The surface this nanobody covers is a mostly helical patch near the C-terminal end of its target, a DUF2240 family protein from Thermoplasmata. Hydrophobic side chains run through it, with charged and polar ones alongside.

Target sequence: MNELKTLVAFVFQRSGKEKMKEKDFYMLLSFELGWLTPGEGLKVIEKAIEENLMERENGELRPTFDHKSEEIPLGFTFNREMLGEMEGDLFTRICAKIVNDGGTGEKKVRGEIQRMAERLHVYPEVAALVVARKNNIDIGEFMDEAKRFVEES

Starting nanobody: QVQLVESGGGSAQPGGSLRLSCAVSGSGFIVTGLGWFRQAPGKQRELVARIESKGNSINYADSVKGRFTISRDNGWNTVYLQSNSLKPEDSAVYYCNVRVIDLELVRAVDYWGQGTQVTVSS

Computed backbone of the complex, before any changes:
């Protein structure tokens, strides 16, 4: 979704700055807000640059969009689960969706996926889609990526 | 639903070549294997060549190894069989096989073409 863009806007709106050092960005997310670890904050920075939401110049970050006009939802937070859903590999993201939407423990889901991958002789990512469908979980968001995964593997 | 369209069969002289093609179309599935099987009169259908997506592995029947080359497009939508150095014993009906994970039926499914005749004259 647009949560990464919202996070970038939130950080710059909160700071009142038009640009900031990388250290200030990830330390805000970690020590001041307690939302992420410093390492997770670094991952947010790299993802935001990859998505063209921020630019890096001489160790300083600035948003590429009108961050001041971005609406921040009331009670907005950002945590490692949201980061994992954005930054995780395909398998991890499908597995997280099965756990979150299906109410089943991660260990049980991973075991079911492993057995399915062995039975069907497919990559775990494809088996995860099968397990998600067996649990009546919508997988439409993963279909194009799963096809590309198979093409590139 | 999965749809298969085969082409490229016909007649050849010994030592000749034919190129078979099979196009796969449809939605709601992920292709996990593409291949060719053949069946001569009075014989069982046998594997000729197959590509599996896991490991990108290719397998050939011993009888065609070194003479036939299976290939595919990058998108797993078309499989080809380049059949060189043809022999009369290669004469058979050739079937395209596609294995998919069908995400609407939630299972592995094998689909077969209707077959295309390859005849190598004596």
């Amino acid at each position: 979704m647009n949560e990464l863009k919202t996070l970038v806007a939130f950080v710059f709106q909160r700071s009142g700055k038009e640009k900031m050092k990388e250290k200030d960005f990830y330390m805000l997310l970690s020590f001041e807000l307690g939302w992420l670890t410093p390492g997770e904050g670094l991952k947010v920075i790299e993802k935001a640059i990859e998505e063209n939401l921020m630019e890096r110049e001489n160790g300083e970050l600035r948003p590429t969009f009108d961050h001041k006009s971005e609406e921040i939802p009331l009670g907005f937070t950002f945590n490692r689960e949201m980061l994992g859903e954005m930054e995780g590999d395909l398998f991890t993201r499908i597995c997280a969706k099965i756990v979150n939407d299906g109410g089943t423990g991660e260990k049980k889901v991973r075991g079911e996926i492993q057995r399915m991958a062995e039975r069907l002789h497919v990559y775990p990512e494809v088996a995860a889609l099968v397990v998600a469908r067996k649990n009546n979980i919508d997988i439409g968001e993963f279909m194009d990526e799963a096809k590309r995964f198979v093409e590139e593997s | 639903q999965v749809q298969l369209v085969e082409s490229g069969g016909g007649s050849a002289q010994p030592g000749g070549s034919l190129r078979l093609s099979c196009a796969v179309s449809g939605s709601g599935f992920i292709v996990t294997g593409l291949g060719w099987f053949r069946q001569a009169p009075g014989k069982q259908r046998e594997l000729v060549a197959r590509i599996e997506s896991k490991g990108n592995s290719i397998n050939y029947a011993d009888s065609v190894k070194g003479r036939f080359t299976i290939s595919r497009d990058n998108g797993w939508n078309t499989v080809y069989l380049q059949s060189n150095s043809l022999k009369p014993e290669d004469s058979a009906v050739y079937y395209c096989n596609v294995r998919v994970i069908d995400l609407e039926l939630v299972r592995a499914v094998d689909y077969w073409g209707q077959g295309t005749q390859v005849t190598v004259s004596s």

Numbering runs sequentially along each chain, with no antibody scheme. Every residue named here from 119 upward belongs to the target, and the lower numbers belong to the nanobody. All structures and binding outcomes are computer predictions, not measurements. Each mutant is built on and compared with the parent sequence, the best design up to that point.

## Mutant 1: G55A and E104G

What happens when one glycine goes and another arrives? In CDR2, Gly55 makes a backbone hydrogen bond to the target's Tyr123. In CDR3, Glu104 only grazes Arg133.

Result: The mutant is predicted to bind worse. Ala55 keeps its bond, but two neighbours lose theirs: Ser53 to Tyr123, and Asn56 to the Ser153 backbone. Glycine may allow a loop shape that alanine strains.

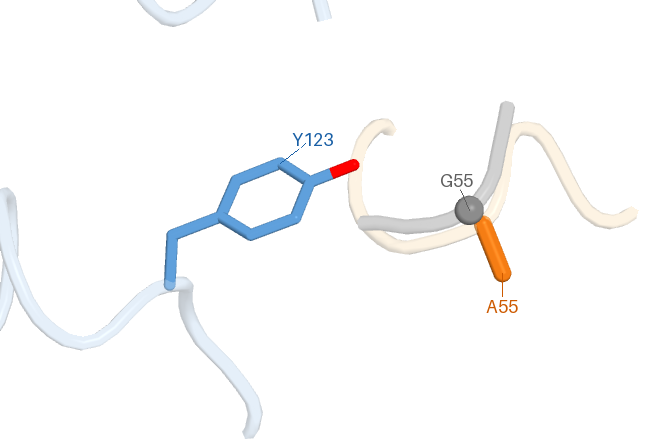
G55A beside Tyr123, with the old side chain in gray, the new in orange and target residues in blue. Dashes in these pictures mark polar contacts in a single prediction; only those that persist from model to model count as bonds in the text.

## Mutant 2: I30L and G55D

How do an isomer and an added acid fare? Ile30 in CDR1 rests against Met143, and Gly55 bonds to Tyr123.

Result: Predicted affinity decreases sharply, and no reliable binding pose emerges. Leucine's different branching or aspartate's bulk and charge could be responsible.

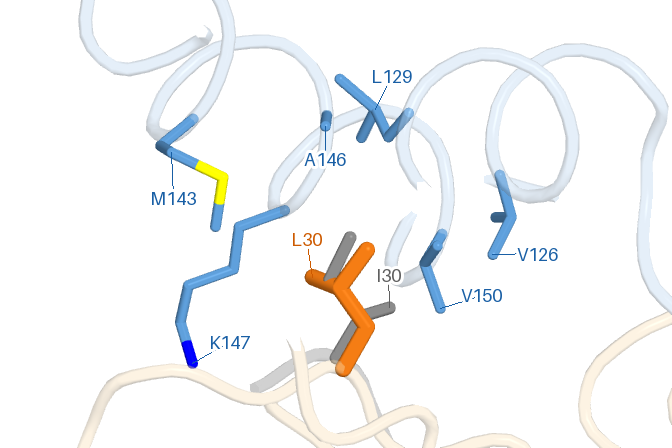
I30L among Val126, Met143, Ala146 and Val150.

## Mutant 3: S53I and I101V

What if CDR2 gains hydrophobic bulk while CDR3 sheds some? Ser53 makes a backbone hydrogen bond to Tyr123, and Ile101 lies against Leu120, Val122 and Val126.

Result: This pair comes out behind in the prediction. Ile53 contacts Tyr123 and Val150 without the bond, and the shorter Val101 reaches only Val126. Hydrogen bonds from Glu52 to His121 and Asn56 to Ser153 also vanish, probably outweighing the added packing.

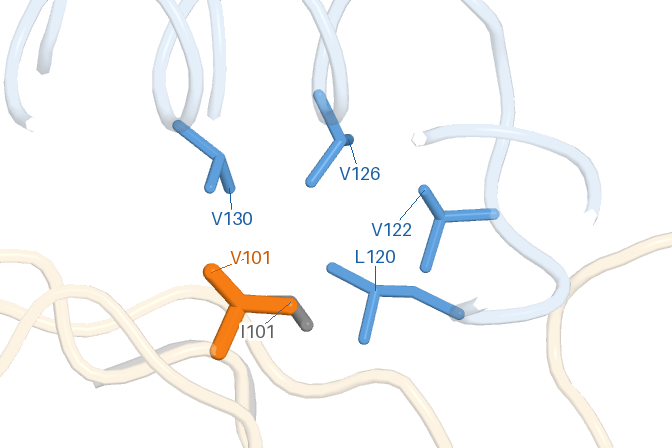
I101V facing Leu120, Val122 and Val126.

## Mutant 4: F29S and V106W

What comes of removing an aromatic ring from CDR1 and adding one to CDR3? Phe29 brushes Met143 and Lys147, while Val106 sits against Arg133 and Lys134.

Result: Predicted affinity increases, and this becomes the parent sequence. Trp106 covers Val130 and Lys134 and makes a backbone hydrogen bond to Arg119. Glu104 gains a salt bridge with Arg133, though Ser53 and Leu103 each lose a backbone bond. Ser29 hardly touches the target, so the broad tryptophan ring is the likelier contributor.

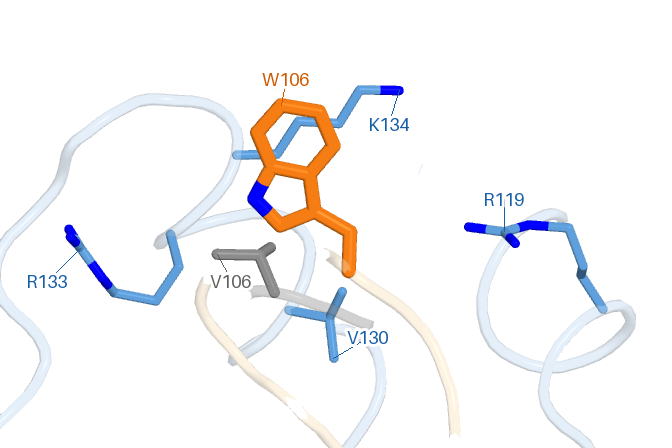
V106W among Arg119, Val130, Arg133 and Lys134.

## Mutant 5: I30T and T32L

Can CDR1 rearrange its polar and hydrophobic side chains? Ile30 now contacts Val126, Met143 and Val150, and Thr32 contacts Val122.

Result: The mutant is far inferior by the score, with no dependable pose. Threonine may cover the hydrophobic patch poorly, or leucine may crowd Val122.

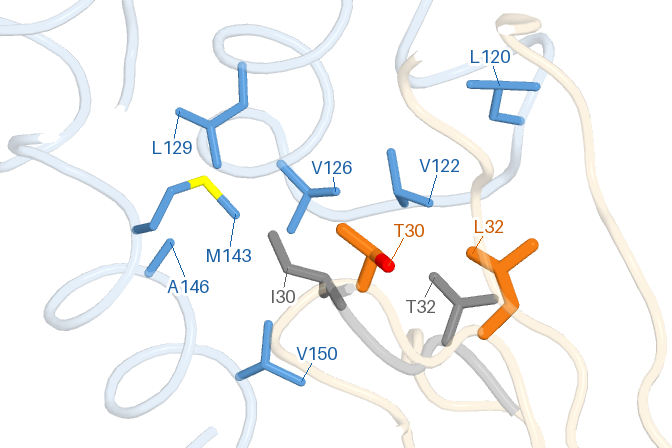
I30T and T32L near Val122, Val126, Met143 and Val150.

## Mutant 6: S53D and W106Y

How does an acid in CDR2 combine with a different ring in CDR3? Ser53 lightly touches Tyr123 and Val150. Trp106 lies over Val130 and Lys134, bonded to Arg119 through the backbone.

Result: The pair is predicted to bind much worse. Yet Tyr106 keeps those contacts and adds Arg133, while Asp53 meets Tyr123 and hydrogen-bonds to Ser153. Ile30 loses Val126, but the contacts do not explain so large a drop.

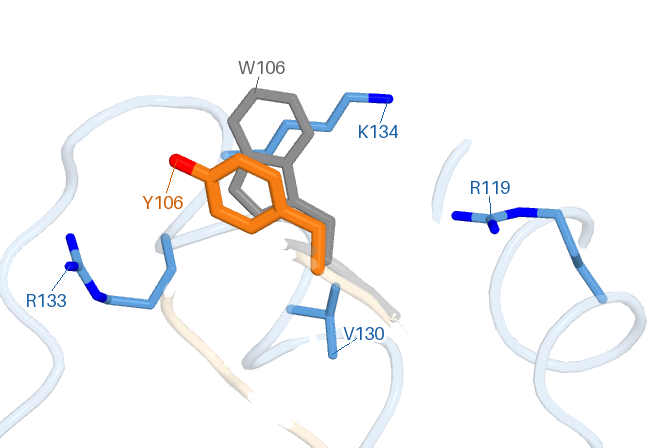
W106Y beside Arg119, Val130, Arg133 and Lys134.

## Mutant 7: N56E and I101F

What do larger side chains do in both loops? Asn56 in CDR2 hydrogen-bonds to the Ser153 backbone, and Ile101 in CDR3 touches Leu120 and Val122.

Result: The mutant falls far behind in the prediction and has no credible pose. Glutamate cannot donate a hydrogen bond as asparagine can, and phenylalanine may not fit; either could matter.

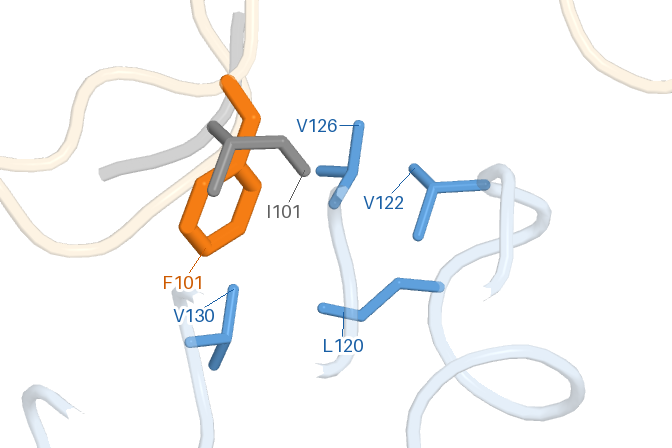
I101F near Leu120, Val122 and Val126.

## Mutant 8: E52R and L103W

What follows a charge reversal and a bulkier CDR3 residue? Glu52 in CDR2 hydrogen-bonds to His121. Leu103 nestles among Leu129, Val130, Arg133 and Met143.

Result: This mutant is predicted to bind better and takes over as the parent sequence. Trp103 keeps all four contacts and adds Ile139, while Arg52 only skims His121. Ile101 shifts from Leu120 and Val122 to Val126 and Val130. Fuller packing of the hydrophobic pocket at position 103 plausibly makes up for the lost bond.

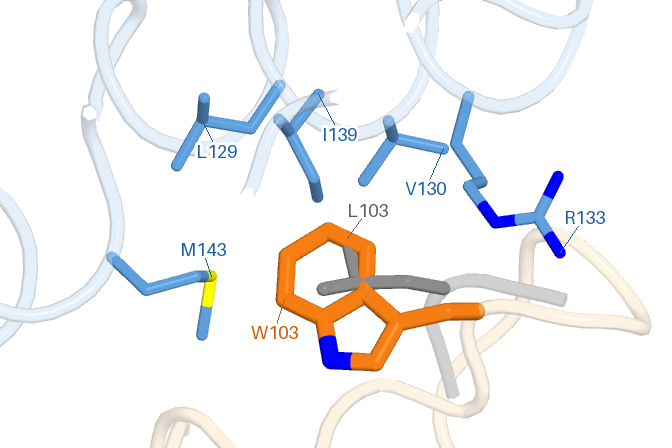
L103W among Leu129, Val130, Arg133, Ile139 and Met143.

## Mutant 9: W103F and R107E

What about a smaller ring and a flipped charge, both in CDR3? Trp103 occupies the pocket, and Arg107 makes slight contact with Leu120.

Result: The pair comes out ahead in the prediction and is carried forward as the parent sequence. Phe103 reaches the same pocket residues as tryptophan, and Glu107 forms a salt bridge with Arg119. Replacing a positive charge with a negative one beside that arginine probably helps, though neither mutation is tried alone.

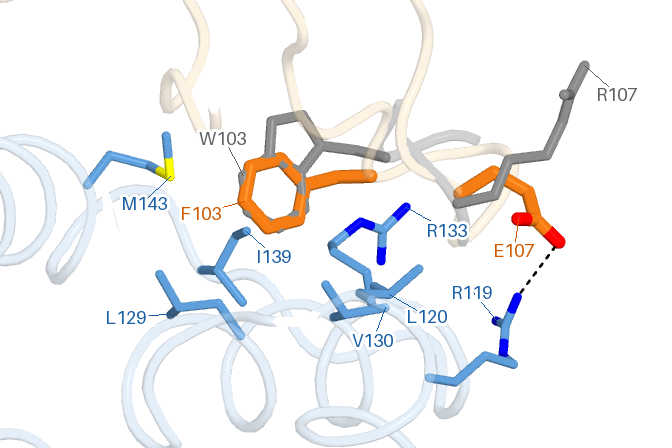
W103F and R107E with Arg119, Leu129, Val130, Ile139 and Met143.

## Mutant 10: F103I and W106E

Does it matter whether these CDR3 positions are aromatic? Phe103 sits in the pocket, and Trp106 covers Val130 and Lys134.

Result: Predicted affinity drops steeply. Ile103 no longer reaches Leu129. Glu106 keeps tryptophan's contacts, including the backbone bond to Arg119, but forms no salt bridge. A looser pocket and a charge against Val130 may both be costly.

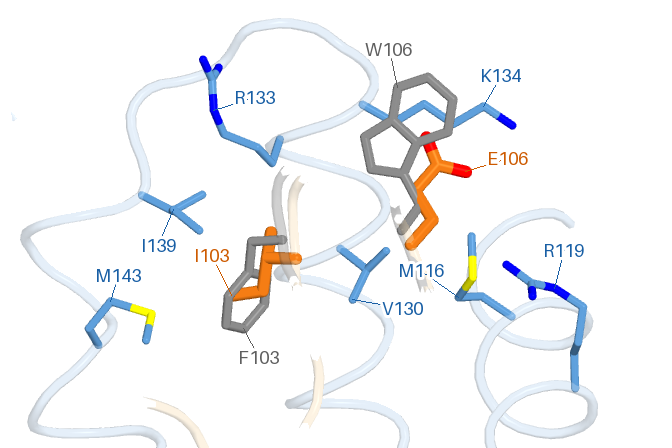
F103I and W106E near Arg119, Val130, Lys134, Ile139 and Met143.

## Mutant 11: S29K and I30Q

How do long polar side chains behave in CDR1? Ser29 grazes Lys147, while Ile30 rests on Val126 and Met143.

Result: The mutant is predicted to bind far worse, and no trustworthy pose is found. Glutamine likely suits the hydrophobic patch badly, and Lys29 could repel Lys147.

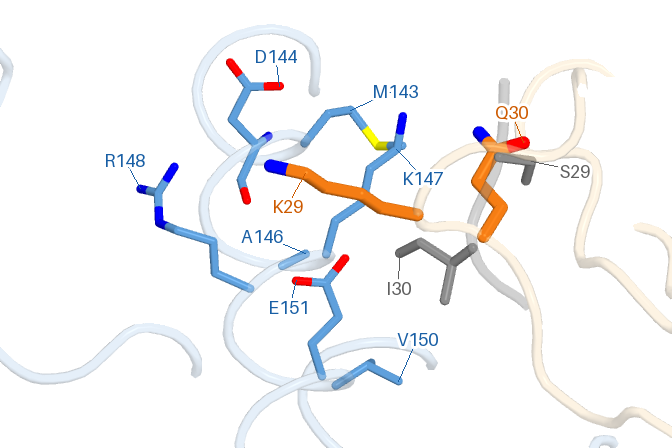
I30Q and S29K laid onto the parent's pose, near Met143, Lys147 and Val150.

## Mutant 12: S29F and W106T

What if phenylalanine returns to CDR1 and position 106 shrinks? Ser29 sits at the fringe by Lys147. Trp106 contacts Val130, Lys134 and Arg119.

Result: This combination is inferior by the score. Phe29 again makes only glancing contacts. Thr106 touches Arg133 and hydrogen-bonds to Lys134, but gives up Val130 and the Arg119 bond, which probably costs more than it gains.

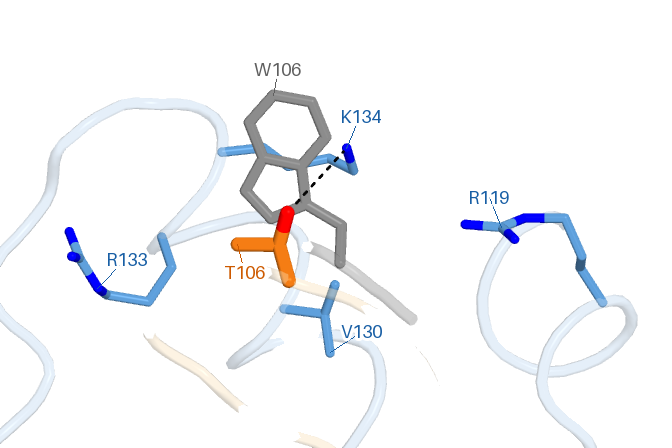
W106T beside Arg119, Val130, Arg133 and Lys134.

## Mutant 13: S53I and E107F

How do two hydrophobic replacements fare? Ser53 brushes Tyr123 and Val150, and Glu107 pairs with Arg119.

Result: Predicted affinity decreases greatly. Phe107 scarcely reaches Arg119 or Leu120, and the salt bridge is gone. Ile53 meets Val150, but Asn56 loses its bond to Ser153, as it did with the earlier S53I. Both lost polar contacts likely contribute.

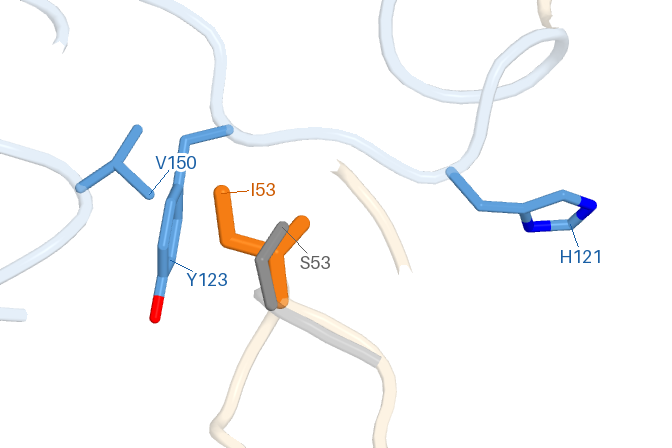
S53I near His121, Tyr123 and Val150.

## Mutant 14: R52H and W106H

What does histidine do at these two sites? Arg52 now lies against His121, and Trp106 spans Val130 and Lys134 with its backbone bond to Arg119.

Result: Predicted binding is about the same, so the parent sequence stays. Both histidines reproduce the old contacts. A smaller ring appears sufficient at 106, unless the two mutations offset each other.

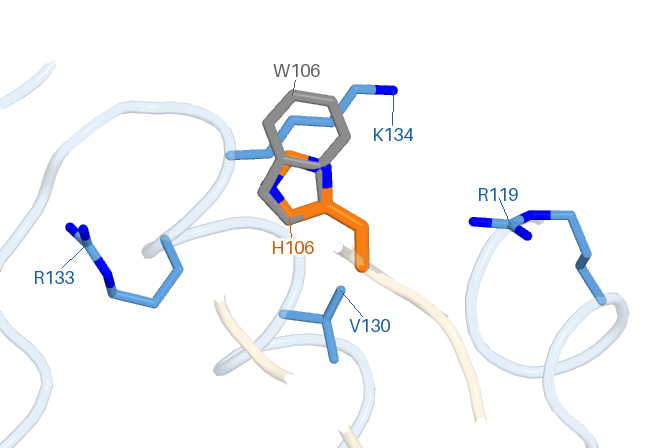
W106H among Arg119, Val130, Arg133 and Lys134.

## Mutant 15: F103L and W106L

What changes when leucine replaces both rings? Phe103 contacts Leu129, Val130, Arg133, Ile139 and Met143, and Trp106 rests on Val130 and Lys134.

Result: The mutant comes out behind in the prediction. Leu106 keeps the old contacts and adds Arg133, but Leu103 falls short of Ile139. This suggests that a ring fills the pocket better.

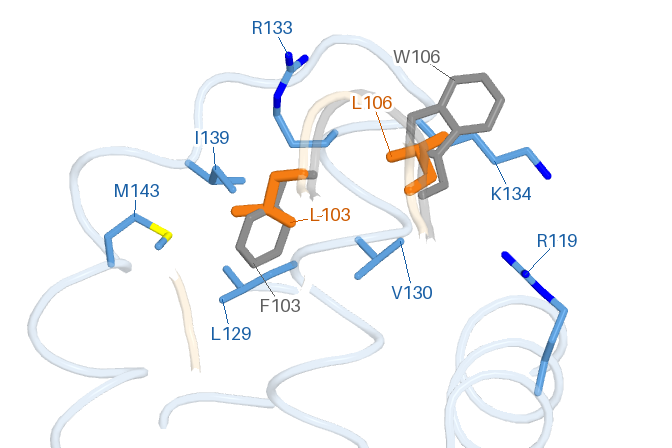
F103L and W106L with Val130, Lys134, Ile139 and Met143.

## What this target wants

The best design is mutant 9, carrying F29S, E52R, L103F, V106W and R107E. It is predicted to bind far better than the starting nanobody, with a confidently modelled interface.

Final nanobody: QVQLVESGGGSAQPGGSLRLSCAVSGSGSIVTGLGWFRQAPGKQRELVARIRSKGNSINYADSVKGRFTISRDNGWNTVYLQSNSLKPEDSAVYYCNVRVIDFELWEAVDYWGQGTQVTVSS

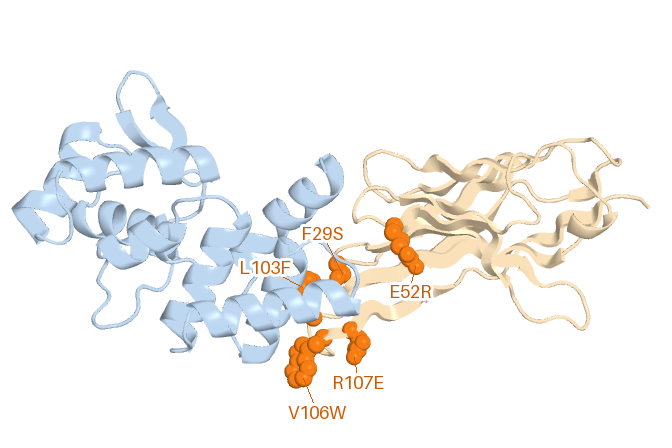
The final complex, with the target in pale blue, the binder in pale orange and side chains that differ from the start as orange spheres.

Mutations always come in pairs here, so preferences at single positions are inferences. In CDR3, the predictions favor phenylalanine or tryptophan at 103, reaching both Leu129 and Ile139. At 106 they favor tryptophan over Val130 and Lys134, with histidine a possible substitute, although a ring is no guarantee, as the tyrosine mutant shows. Glutamates at 104 and 107 complement the target's Arg133 and Arg119.

Elsewhere, the predictions favor keeping Ile30 against Val126 and Met143, Thr32 against Val122, and Gly55 and Asn56 for their hydrogen bonds to Tyr123 and Ser153. Lys54 and the framework's Trp76 also touch the target but are untested, while position 52 seems tolerant.

They argue against replacing Ile30, enlarging Ser53 or Gly55, resizing Ile101, putting leucine or isoleucine at 103, and giving up the salt bridge at 107.